# HC and LC changes against a Kazal-like domain

The antibody Fv studied here covers a mostly loop-built face of its target, a Kazal-like domain-containing protein from Bacteroidota. At its centre lies the loop from target Cys45 to Tyr49, where Met47 is surrounded by HC Tyr33, Trp50 and Leu99 and LC Met96. To one side, target Ile39 to Lys41 and the helix carrying Leu65 and Ile68 face CDR-H2. To the other, the strand from Lys58 to Tyr60 runs beside CDR-H1, while Gly77 and Glu78 meet the tip of CDR-H3. The surface is therefore greasy in the middle, with exposed backbone and several charges around it.

All structures and binding outcomes described here were computed, not measured. Residues are numbered sequentially along each chain. Each candidate was compared with the baseline, the best design so far.

Target sequence: MKTKSFIIALFALLMMSFQCEEQNPADEVLADCIDPELIRKDMACLMIYDPVCGCDGKTYGNSCLAGISGVKSFEKGECPK

Starting HC and LC variable domains, the first baseline: VH: EVQLQQSGAELVRPGALVKLSCKASGFDLTTFYIHWVKQRPEQGLELIGWILPLNGKAIYDPKFQDKASITADTSSNTAYLQLSSLTSEDTAVYYCARLGWYQKLYWGQGTTLTVSS VL: DIKMTQSPSSMSASLGESVTITCKASRDAKKYVSWYQQKPWKSPKTLIYYADNLEDGVPSRFSGSGSGQDYSLTISSLESDDTATYYCLQVSEDTMTFGSGTKLELK

Here is the predicted structure of the unmutated complex.
Amino acid sequence: MKTKSFIIALFALLMMSFQCEEQNPADEVLADCIDPELIRKDMACLMIYDPVCGCDGKTYGNSCLAGISGVKSFEKGECPK
Amino acid sequence: EVQLQQSGAELVRPGALVKLSCKASGFDLTTFYIHWVKQRPEQGLELIGWILPLNGKAIYDPKFQDKASITADTSSNTAYLQLSSLTSEDTAVYYCARLGWYQKLYWGQGTTLTVSS
Amino acid sequence: DIKMTQSPSSMSASLGESVTITCKASRDAKKYVSWYQQKPWKSPKTLIYYADNLEDGVPSRFSGSGSGQDYSLTISSLESDDTATYYCLQVSEDTMTFGSGTKLELK
Repeated sequence: MKTKSFIIALFALLMMSFQCEEQNPADEVLADCIDPELIRKDMACLMIYDPVCGCDGKTYGNSCLAGISGVKSFEKGECPK
Repeated sequence: EVQLQQSGAELVRPGALVKLSCKASGFDLTTFYIHWVKQRPEQGLELIGWILPLNGKAIYDPKFQDKASITADTSSNTAYLQLSSLTSEDTAVYYCARLGWYQKLYWGQGTTLTVSS
Repeated sequence: DIKMTQSPSSMSASLGESVTITCKASRDAKKYVSWYQQKPWKSPKTLIYYADNLEDGVPSRFSGSGSGQDYSLTISSLESDDTATYYCLQVSEDTMTFGSGTKLELK
């Protein structure tokens, strides 16, 4: 047995656990920008076009639409292309 | 640039159902309202309704409440107009449109629907 | 909600003349009125937005004016290419309303 085999398996498990917490930069940016607690799927927004650029890099038709999408911060105007 | 590409002409019989498409390019459809407009031959422009693709909520002019169903598929960047129980009164060109700065409209090229008995 | 009364419904004019088309809103439209040109088998093309701003690429012989309830489109020095139907559009916070259209023909 088997003790050497057991130690190797435990070390591999630790490495897999360590890797599971790693996120790519795009997922981390979205997590920082979108707050699920701010999402208001049932809330109505007016239909006017007065765009904002969300912290997620998306243009929203108006600030209300950004807000109900859970966006934490935005700037006036369309996102830069 | 903002573009709306609509599906091709349709010739259908009365009582049928048709689904027209409007594919957006140059912007992500998800966070913009998309409007549908009807124009009967030699007549003016009528608003059918609009949708916010983000939540799938559609709002209809009362005249179209029992005629039209507006949907969107954000994965394909496409909005749809479904018309049911077709009659000759549904023969028209159908436009999709999006609001822009100062509330001007960007128009699709239109889809001609002919309902013929 | 807001009714748009467009007049006239049709008109004839000669090359080089100036014409004016009007739209009256049933209540204050706050200058959110735009004007569109439509030729047969084509989608509407923006001419004027926010009552008096000329869309890029539109000839300067087109001009818009108005505030409150009263809006107009003026076409000066008519050209043959101006034969079309013209529509006003009002956009509010909760809907949009088109004028009934003006068919312009050259004599």

## HC Tyr33Arg

For the HC Tyr33Arg candidate, binding to the target probably deteriorated, and by a large margin, so the baseline stayed. Tyr33, in CDR-H1, had packed against target Leu46 and Met47, and its side chain hydrogen-bonded to the backbone of Cys45. No reliable pose was predicted for the arginine, so its contacts cannot be read. A likely reason is that a charged side chain suits this greasy spot poorly.

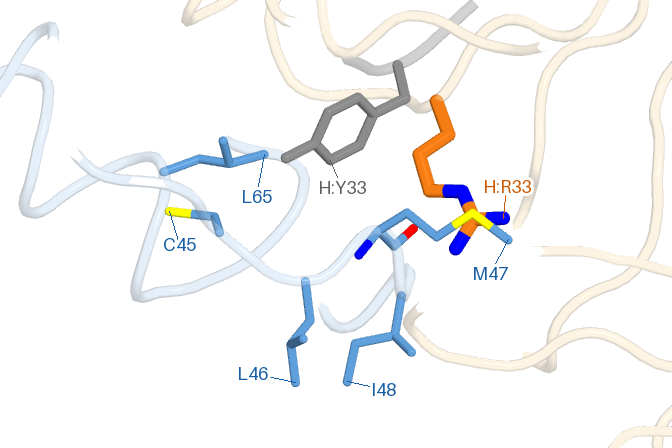
HC Tyr33Arg laid onto the earlier pose, with the old side chain gray, the new one orange and target residues including Leu46 and Met47 blue. Throughout, dashed lines are the polar contacts of just the one model drawn; some don't hold up in repeat predictions, and the text doesn't count them.

## HC Asn55Arg

HC Asn55Arg appeared to impair predicted binding to the target, and the baseline was kept. Asn55, in CDR-H2, had used its side chain to hydrogen-bond to the backbone of target Lys41. Arginine reached the backbone of Arg40 instead, and contacts by HC Asp28, Tyr33 and Leu54 were lost elsewhere. The new hydrogen bond probably did not make up for the old one.

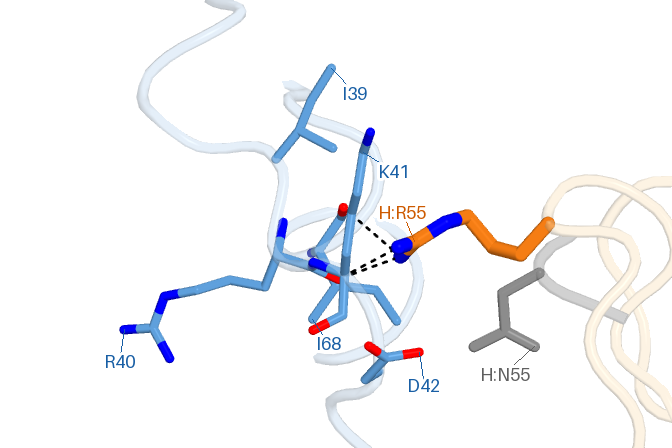
HC Asn55Arg beside target Arg40 and Lys41.

## HC Leu54Phe

On the matter of HC Leu54Phe, predicted binding improved, and the change was carried forward into a new baseline. Leu54, in CDR-H2, had touched only Ile68 on the target helix. Phenylalanine packed on Ile68, Ser69 and Lys41, although HC Arg98 lost its contacts with target Tyr49. The broader aromatic surface probably filled this shallow area better.

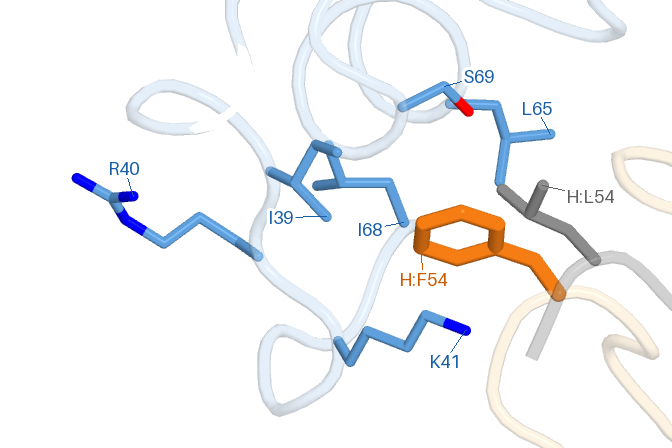
HC Leu54Phe beside target Lys41, Ile68 and Ser69.

## HC Phe54Trp

For the HC Phe54Trp candidate, binding to the target probably deteriorated severely, and the baseline kept Phe54. Tryptophan held all of phenylalanine's contacts and added target Ile39. HC Thr31 also gained a hydrogen bond to the backbone of Thr59, while HC Asp28 lost its salt bridge with Lys58 and HC Tyr33 its packing on Leu46. The contacts do not account for so large a drop; the added bulk may simply have fitted poorly.

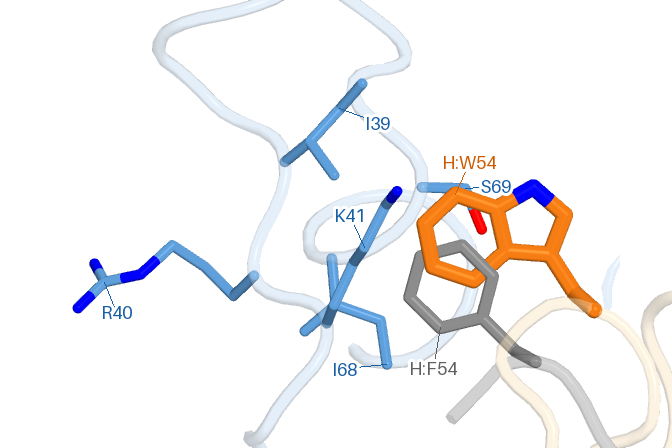
HC Phe54Trp beside target Ile39, Lys41, Ile68 and Ser69.

## HC Asn55Asp

HC Asn55Asp appeared to impair predicted binding to the target, leaving the baseline as it was. Asn55 had both packed on target Lys41 and hydrogen-bonded to its backbone. Aspartate kept the packing but lost the hydrogen bond. A negative charge near a lysine might have been expected to help, so the lost hydrogen bond is the likelier explanation, as it was for arginine here.

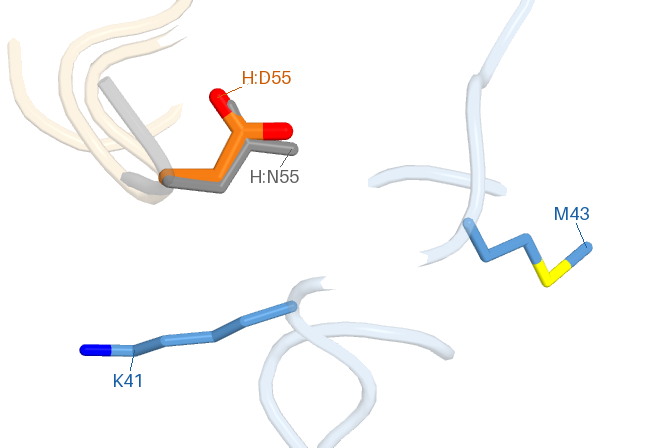
HC Asn55Asp beside target Lys41 and Met43.

## HC Tyr33Phe

On the matter of HC Tyr33Phe, predicted binding improved, and phenylalanine entered the baseline. The change removed only a hydroxyl group, and with it the hydrogen bond to the backbone of target Cys45. The ring still packed on Leu46, Met47 and Leu65, and now on Cys45 too. In such greasy surroundings, shedding a polar group probably outweighed losing one hydrogen bond.

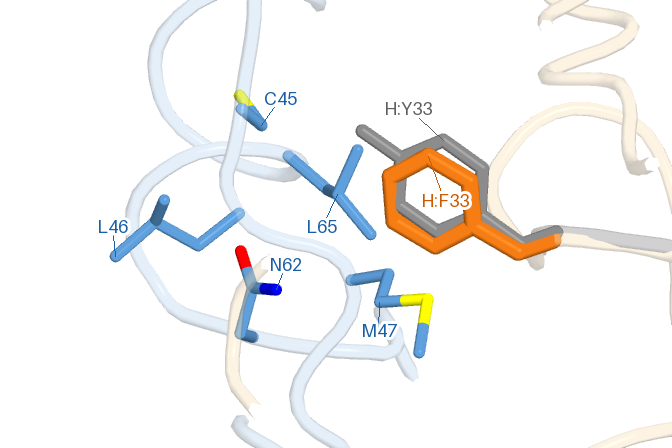
HC Tyr33Phe beside target Cys45, Leu46, Met47 and Leu65.

## HC Gln103Leu

For the HC Gln103Leu candidate, binding to the target probably deteriorated, again by a large margin, and the baseline stayed. Gln103, in CDR-H3, packed on target Ile48 and Tyr49, and its side chain hydrogen-bonded to the backbone of Tyr49. Leucine cannot make that hydrogen bond, which may be part of the reason, but the model gave no trustworthy placement from which to judge.

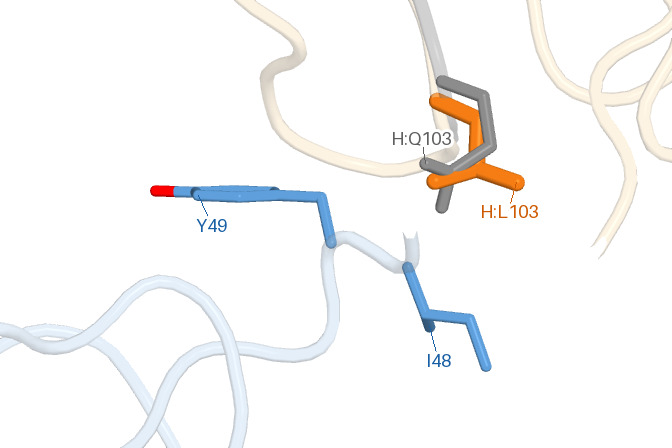
HC Gln103Leu beside target Ile48 and Tyr49.

## HC Thr31Val

HC Thr31Val appeared to have almost no effect on predicted binding to the target, so it was not carried forward. Thr31, in CDR-H1, packed on target Tyr60 in this baseline. Valine, much the same size, did likewise and gained a backbone-to-backbone hydrogen bond with Gly61. Around Met47, HC His35 gained a contact and LC Met96 lost one. The similar shape probably explains the similar result.

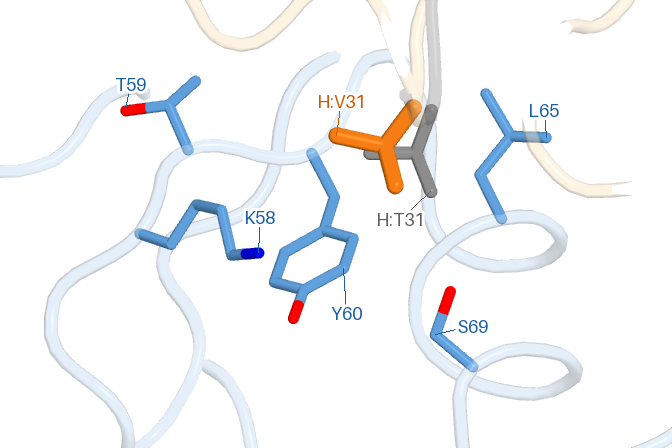
HC Thr31Val beside target Lys58, Thr59 and Tyr60.

## HC Phe32Ile

On the matter of HC Phe32Ile, predicted binding improved, and isoleucine joined the baseline. Phe32, in CDR-H1, had packed on target Tyr49, Thr59 and Gly61; isoleucine kept only Tyr49. Meanwhile its neighbour HC Thr31 gained packing on Lys58 and a side-chain hydrogen bond to the backbone of Thr59. The smaller residue may have let Thr31 sit better, though this is only a tentative reading.

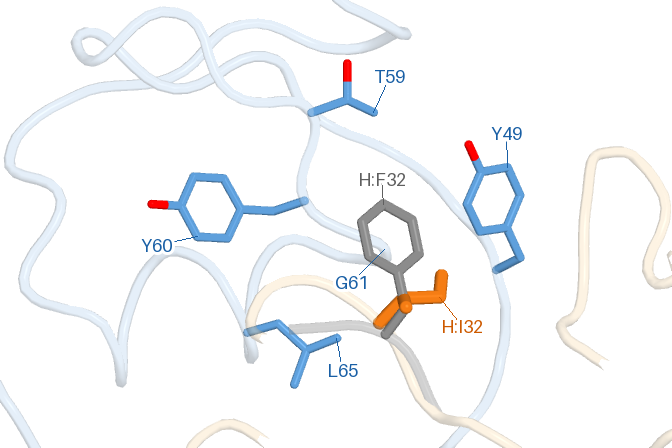
HC Phe32Ile beside target Tyr49, Thr59 and Gly61.

## HC Leu99Tyr

For the HC Leu99Tyr candidate, binding to the target probably deteriorated, and the baseline kept leucine. Leu99, in CDR-H3, packed on target Met47, and tyrosine did the same. HC His35 gained a contact with Met47, but LC Met96 lost its own, as did HC Trp101 with Gly77. The larger, more polar side chain probably disturbed the packing around Met47.

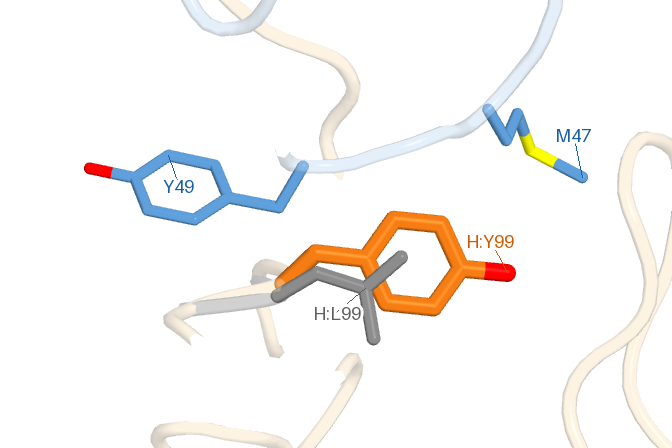
HC Leu99Tyr beside target Met47 and Tyr49.

## HC Trp101Glu

HC Trp101Glu appeared to have little or no effect on predicted binding to the target, and the baseline stayed. Trp101, in CDR-H3, packed on target Tyr49, Pro51, Gly77 and Glu78 and hydrogen-bonded to Glu78. Glutamate touched only Tyr49 and Glu78, placing two negative charges close together. That should have been a poor exchange, and the contacts do not explain why it cost so little.

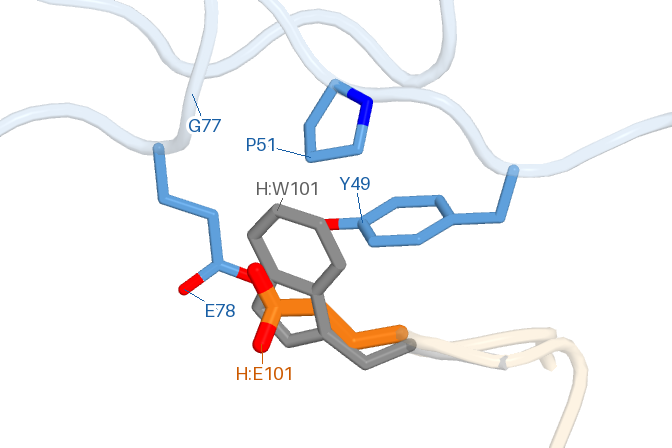
HC Trp101Glu beside target Tyr49, Pro51, Gly77 and Glu78.

## HC Thr31Ile

On the matter of HC Thr31Ile, predicted binding suffered badly, and threonine remained in the baseline. Since Phe32Ile, Thr31 had packed on target Lys58 and Tyr60 and hydrogen-bonded to the backbone of Thr59. Isoleucine lost that side-chain hydrogen bond and the Lys58 contact, but kept the backbone pairing with Gly61. The lost hydrogen bond probably contributed, though the drop looks larger than it alone would suggest.

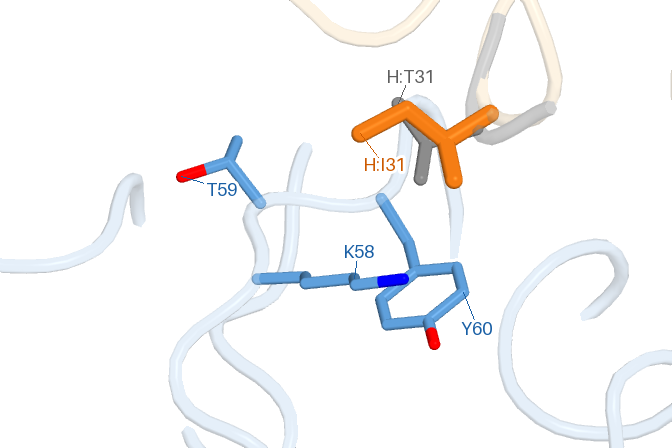
HC Thr31Ile beside target Lys58, Thr59 and Tyr60.

## LC Asp94Ser

For the LC Asp94Ser candidate, binding to the target probably persisted nearly unchanged, and the baseline was retained. Asp94, in CDR-L3, lies at the edge of the interface and made only marginal contact with target Met47. Serine did the same. With so little contact to alter, a flat result is unsurprising.

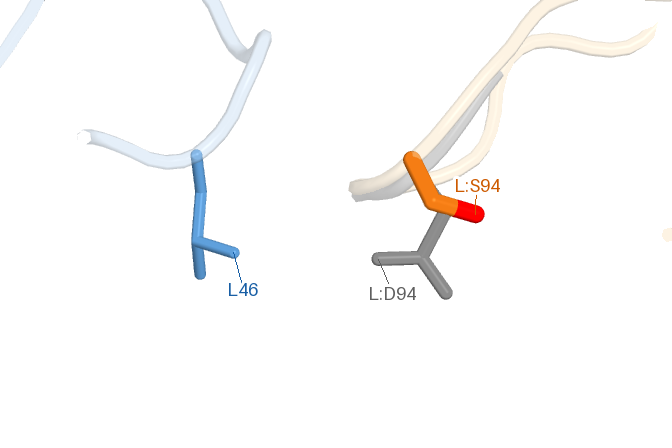
LC Asp94Ser beside target Leu46.

## HC Leu99Gly

HC Leu99Gly appeared to impair predicted binding to the target, so the baseline again kept leucine. Glycine has no side chain to pack on target Met47 and only grazed Tyr49. HC His35 picked up a contact with Met47, while HC Trp101 lost Gly77. The likely cause is the greasy contact given up at Met47.

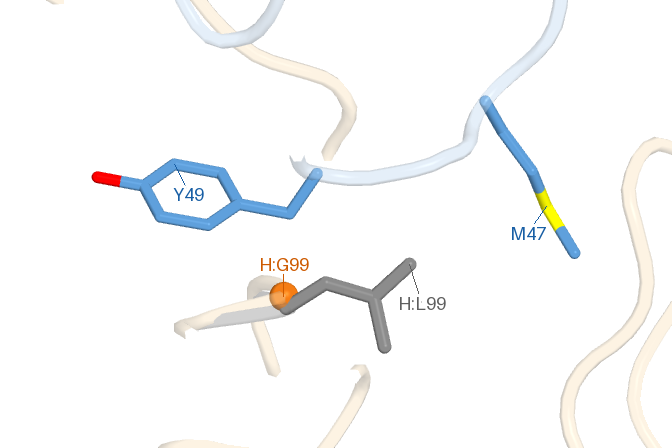
HC Leu99Gly beside target Met47 and Tyr49.

## HC Phe33Val

On the matter of HC Phe33Val, predicted binding suffered, and the baseline was unchanged. Phe33 packed on target Cys45, Leu46, Met47 and Leu65; valine reached only Met47 and Leu65. HC Leu52 gained contacts with Ala44 and Cys45, but HC Phe54 and Asn55 lost contacts with Lys41. Valine is greasy too, so it was probably too small to fill the space.

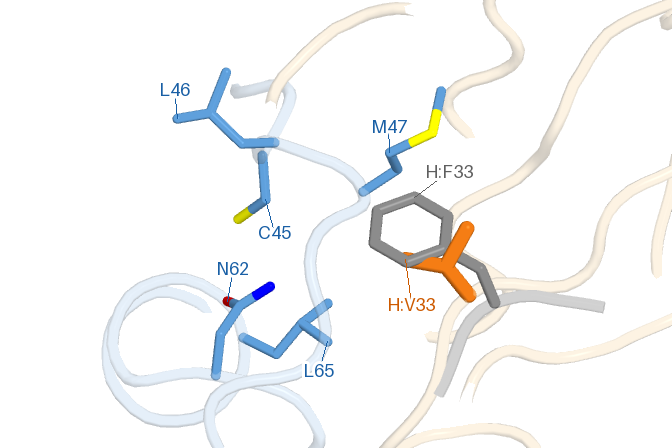
HC Phe33Val beside target Cys45, Leu46, Met47 and Leu65.

## HC Asp28Ala

For the HC Asp28Ala candidate, binding to the target probably persisted at about the same level, and the baseline stayed. Asp28, in CDR-H1, formed a salt bridge with target Lys58. Alanine made no lasting contact with the target at all. The salt bridge therefore seems to have contributed little, perhaps because its gain was offset by the cost of stripping water from both charges.

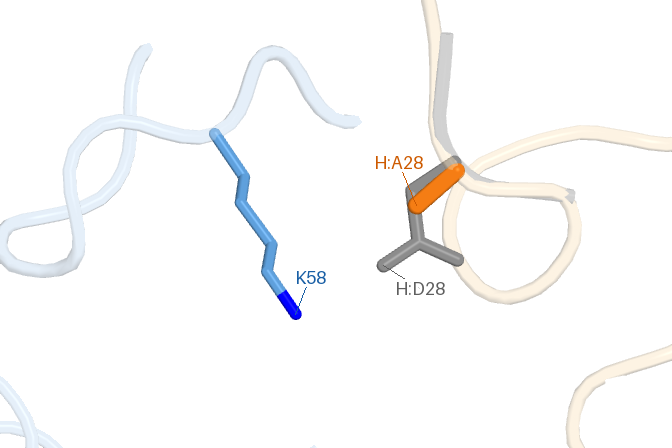
HC Asp28Ala beside target Lys58.

## HC Gln103Leu, on the later baseline

HC Gln103Leu, now tested alongside Phe54, Phe33 and Ile32, appeared to impair predicted binding to the target, and glutamine was kept. This time leucine was placed clearly, still packing on target Ile48 and Tyr49 but without the hydrogen bond to the Tyr49 backbone. HC Trp101 and LC Met96 also lost contacts. With the packing preserved, the missing hydrogen bond is the probable reason.

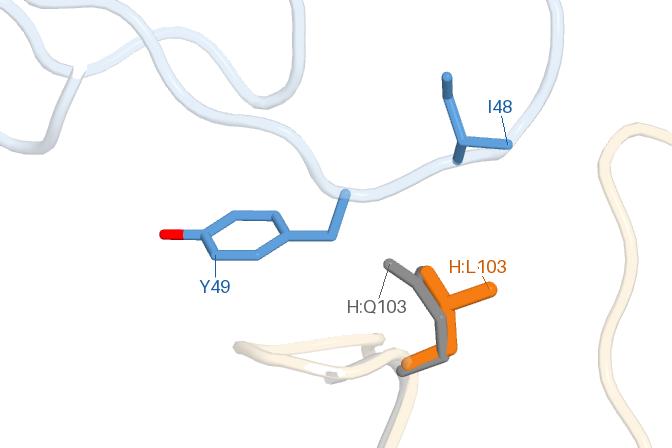
HC Gln103Leu on the later baseline, beside target Ile48 and Tyr49.

## HC Trp50Leu

On the matter of HC Trp50Leu, predicted binding was essentially unaffected, and the baseline kept tryptophan. Trp50, in CDR-H2, packed on target Met47, and so did leucine, with HC His35 adding a contact there. One greasy side chain probably substituted adequately for another.

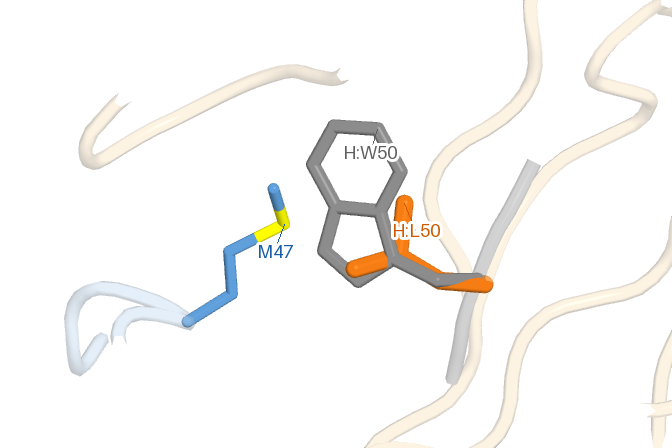
HC Trp50Leu beside target Met47.

## The best design

The best design was the HC Phe32Ile candidate, which carries Leu54Phe/Tyr33Phe/Phe32Ile relative to the start. Its predicted binding was far better than that of the starting design, and its interface was modelled with confidence.

Final HC and LC variable domains: VH: EVQLQQSGAELVRPGALVKLSCKASGFDLTTIFIHWVKQRPEQGLELIGWILPFNGKAIYDPKFQDKASITADTSSNTAYLQLSSLTSEDTAVYYCARLGWYQKLYWGQGTTLTVSS VL: DIKMTQSPSSMSASLGESVTITCKASRDAKKYVSWYQQKPWKSPKTLIYYADNLEDGVPSRFSGSGSGQDYSLTISSLESDDTATYYCLQVSEDTMTFGSGTKLELK

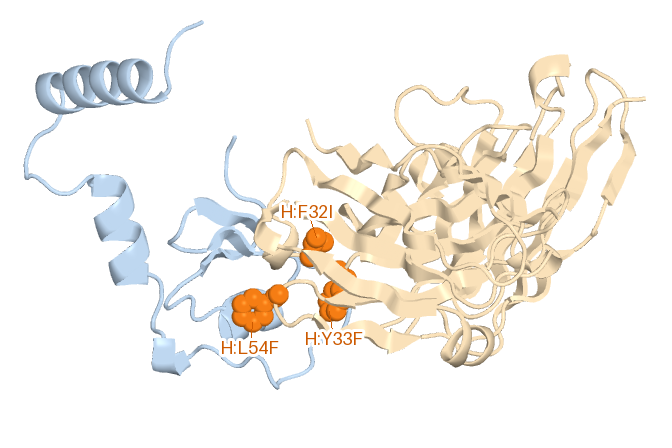
The whole final complex, with the target pale blue, the binder pale orange and the changed side chains as orange spheres.

## What this target wants from a binder

The predictions favor a greasy, well-filled centre. At HC 33, facing target Cys45 to Met47 and Leu65, phenylalanine did best: tyrosine was weaker, valine probably too small, and arginine much the worst. HC 99 favors leucine against Met47, with both tyrosine and glycine predicted worse. HC 50 needs something greasy, but tryptophan and leucine served equally.

Against target Lys41, Ile68 and Ser69, HC 54 favors phenylalanine over both leucine and the bulkier tryptophan. HC 32 favors isoleucine over phenylalanine beside Tyr49, though the reason is less certain.

Around this core, the predictions favor side chains that hydrogen-bond to the target's backbone: asparagine at HC 55 to Lys41, and glutamine at HC 103 to Tyr49. Neither charged replacement at 55 helped, nor did leucine at 103. Threonine at HC 31 is a safe choice near Thr59; valine matched it in an earlier baseline, but isoleucine was much worse in a later one.

The rim looks more forgiving. Changes at HC 28, HC 101 and LC 94 barely moved the predictions, so these positions may offer freedom for other needs. What to avoid is charge in the greasy centre, excess bulk at HC 54, and the loss of backbone-directed hydrogen bonds at HC 55 and 103.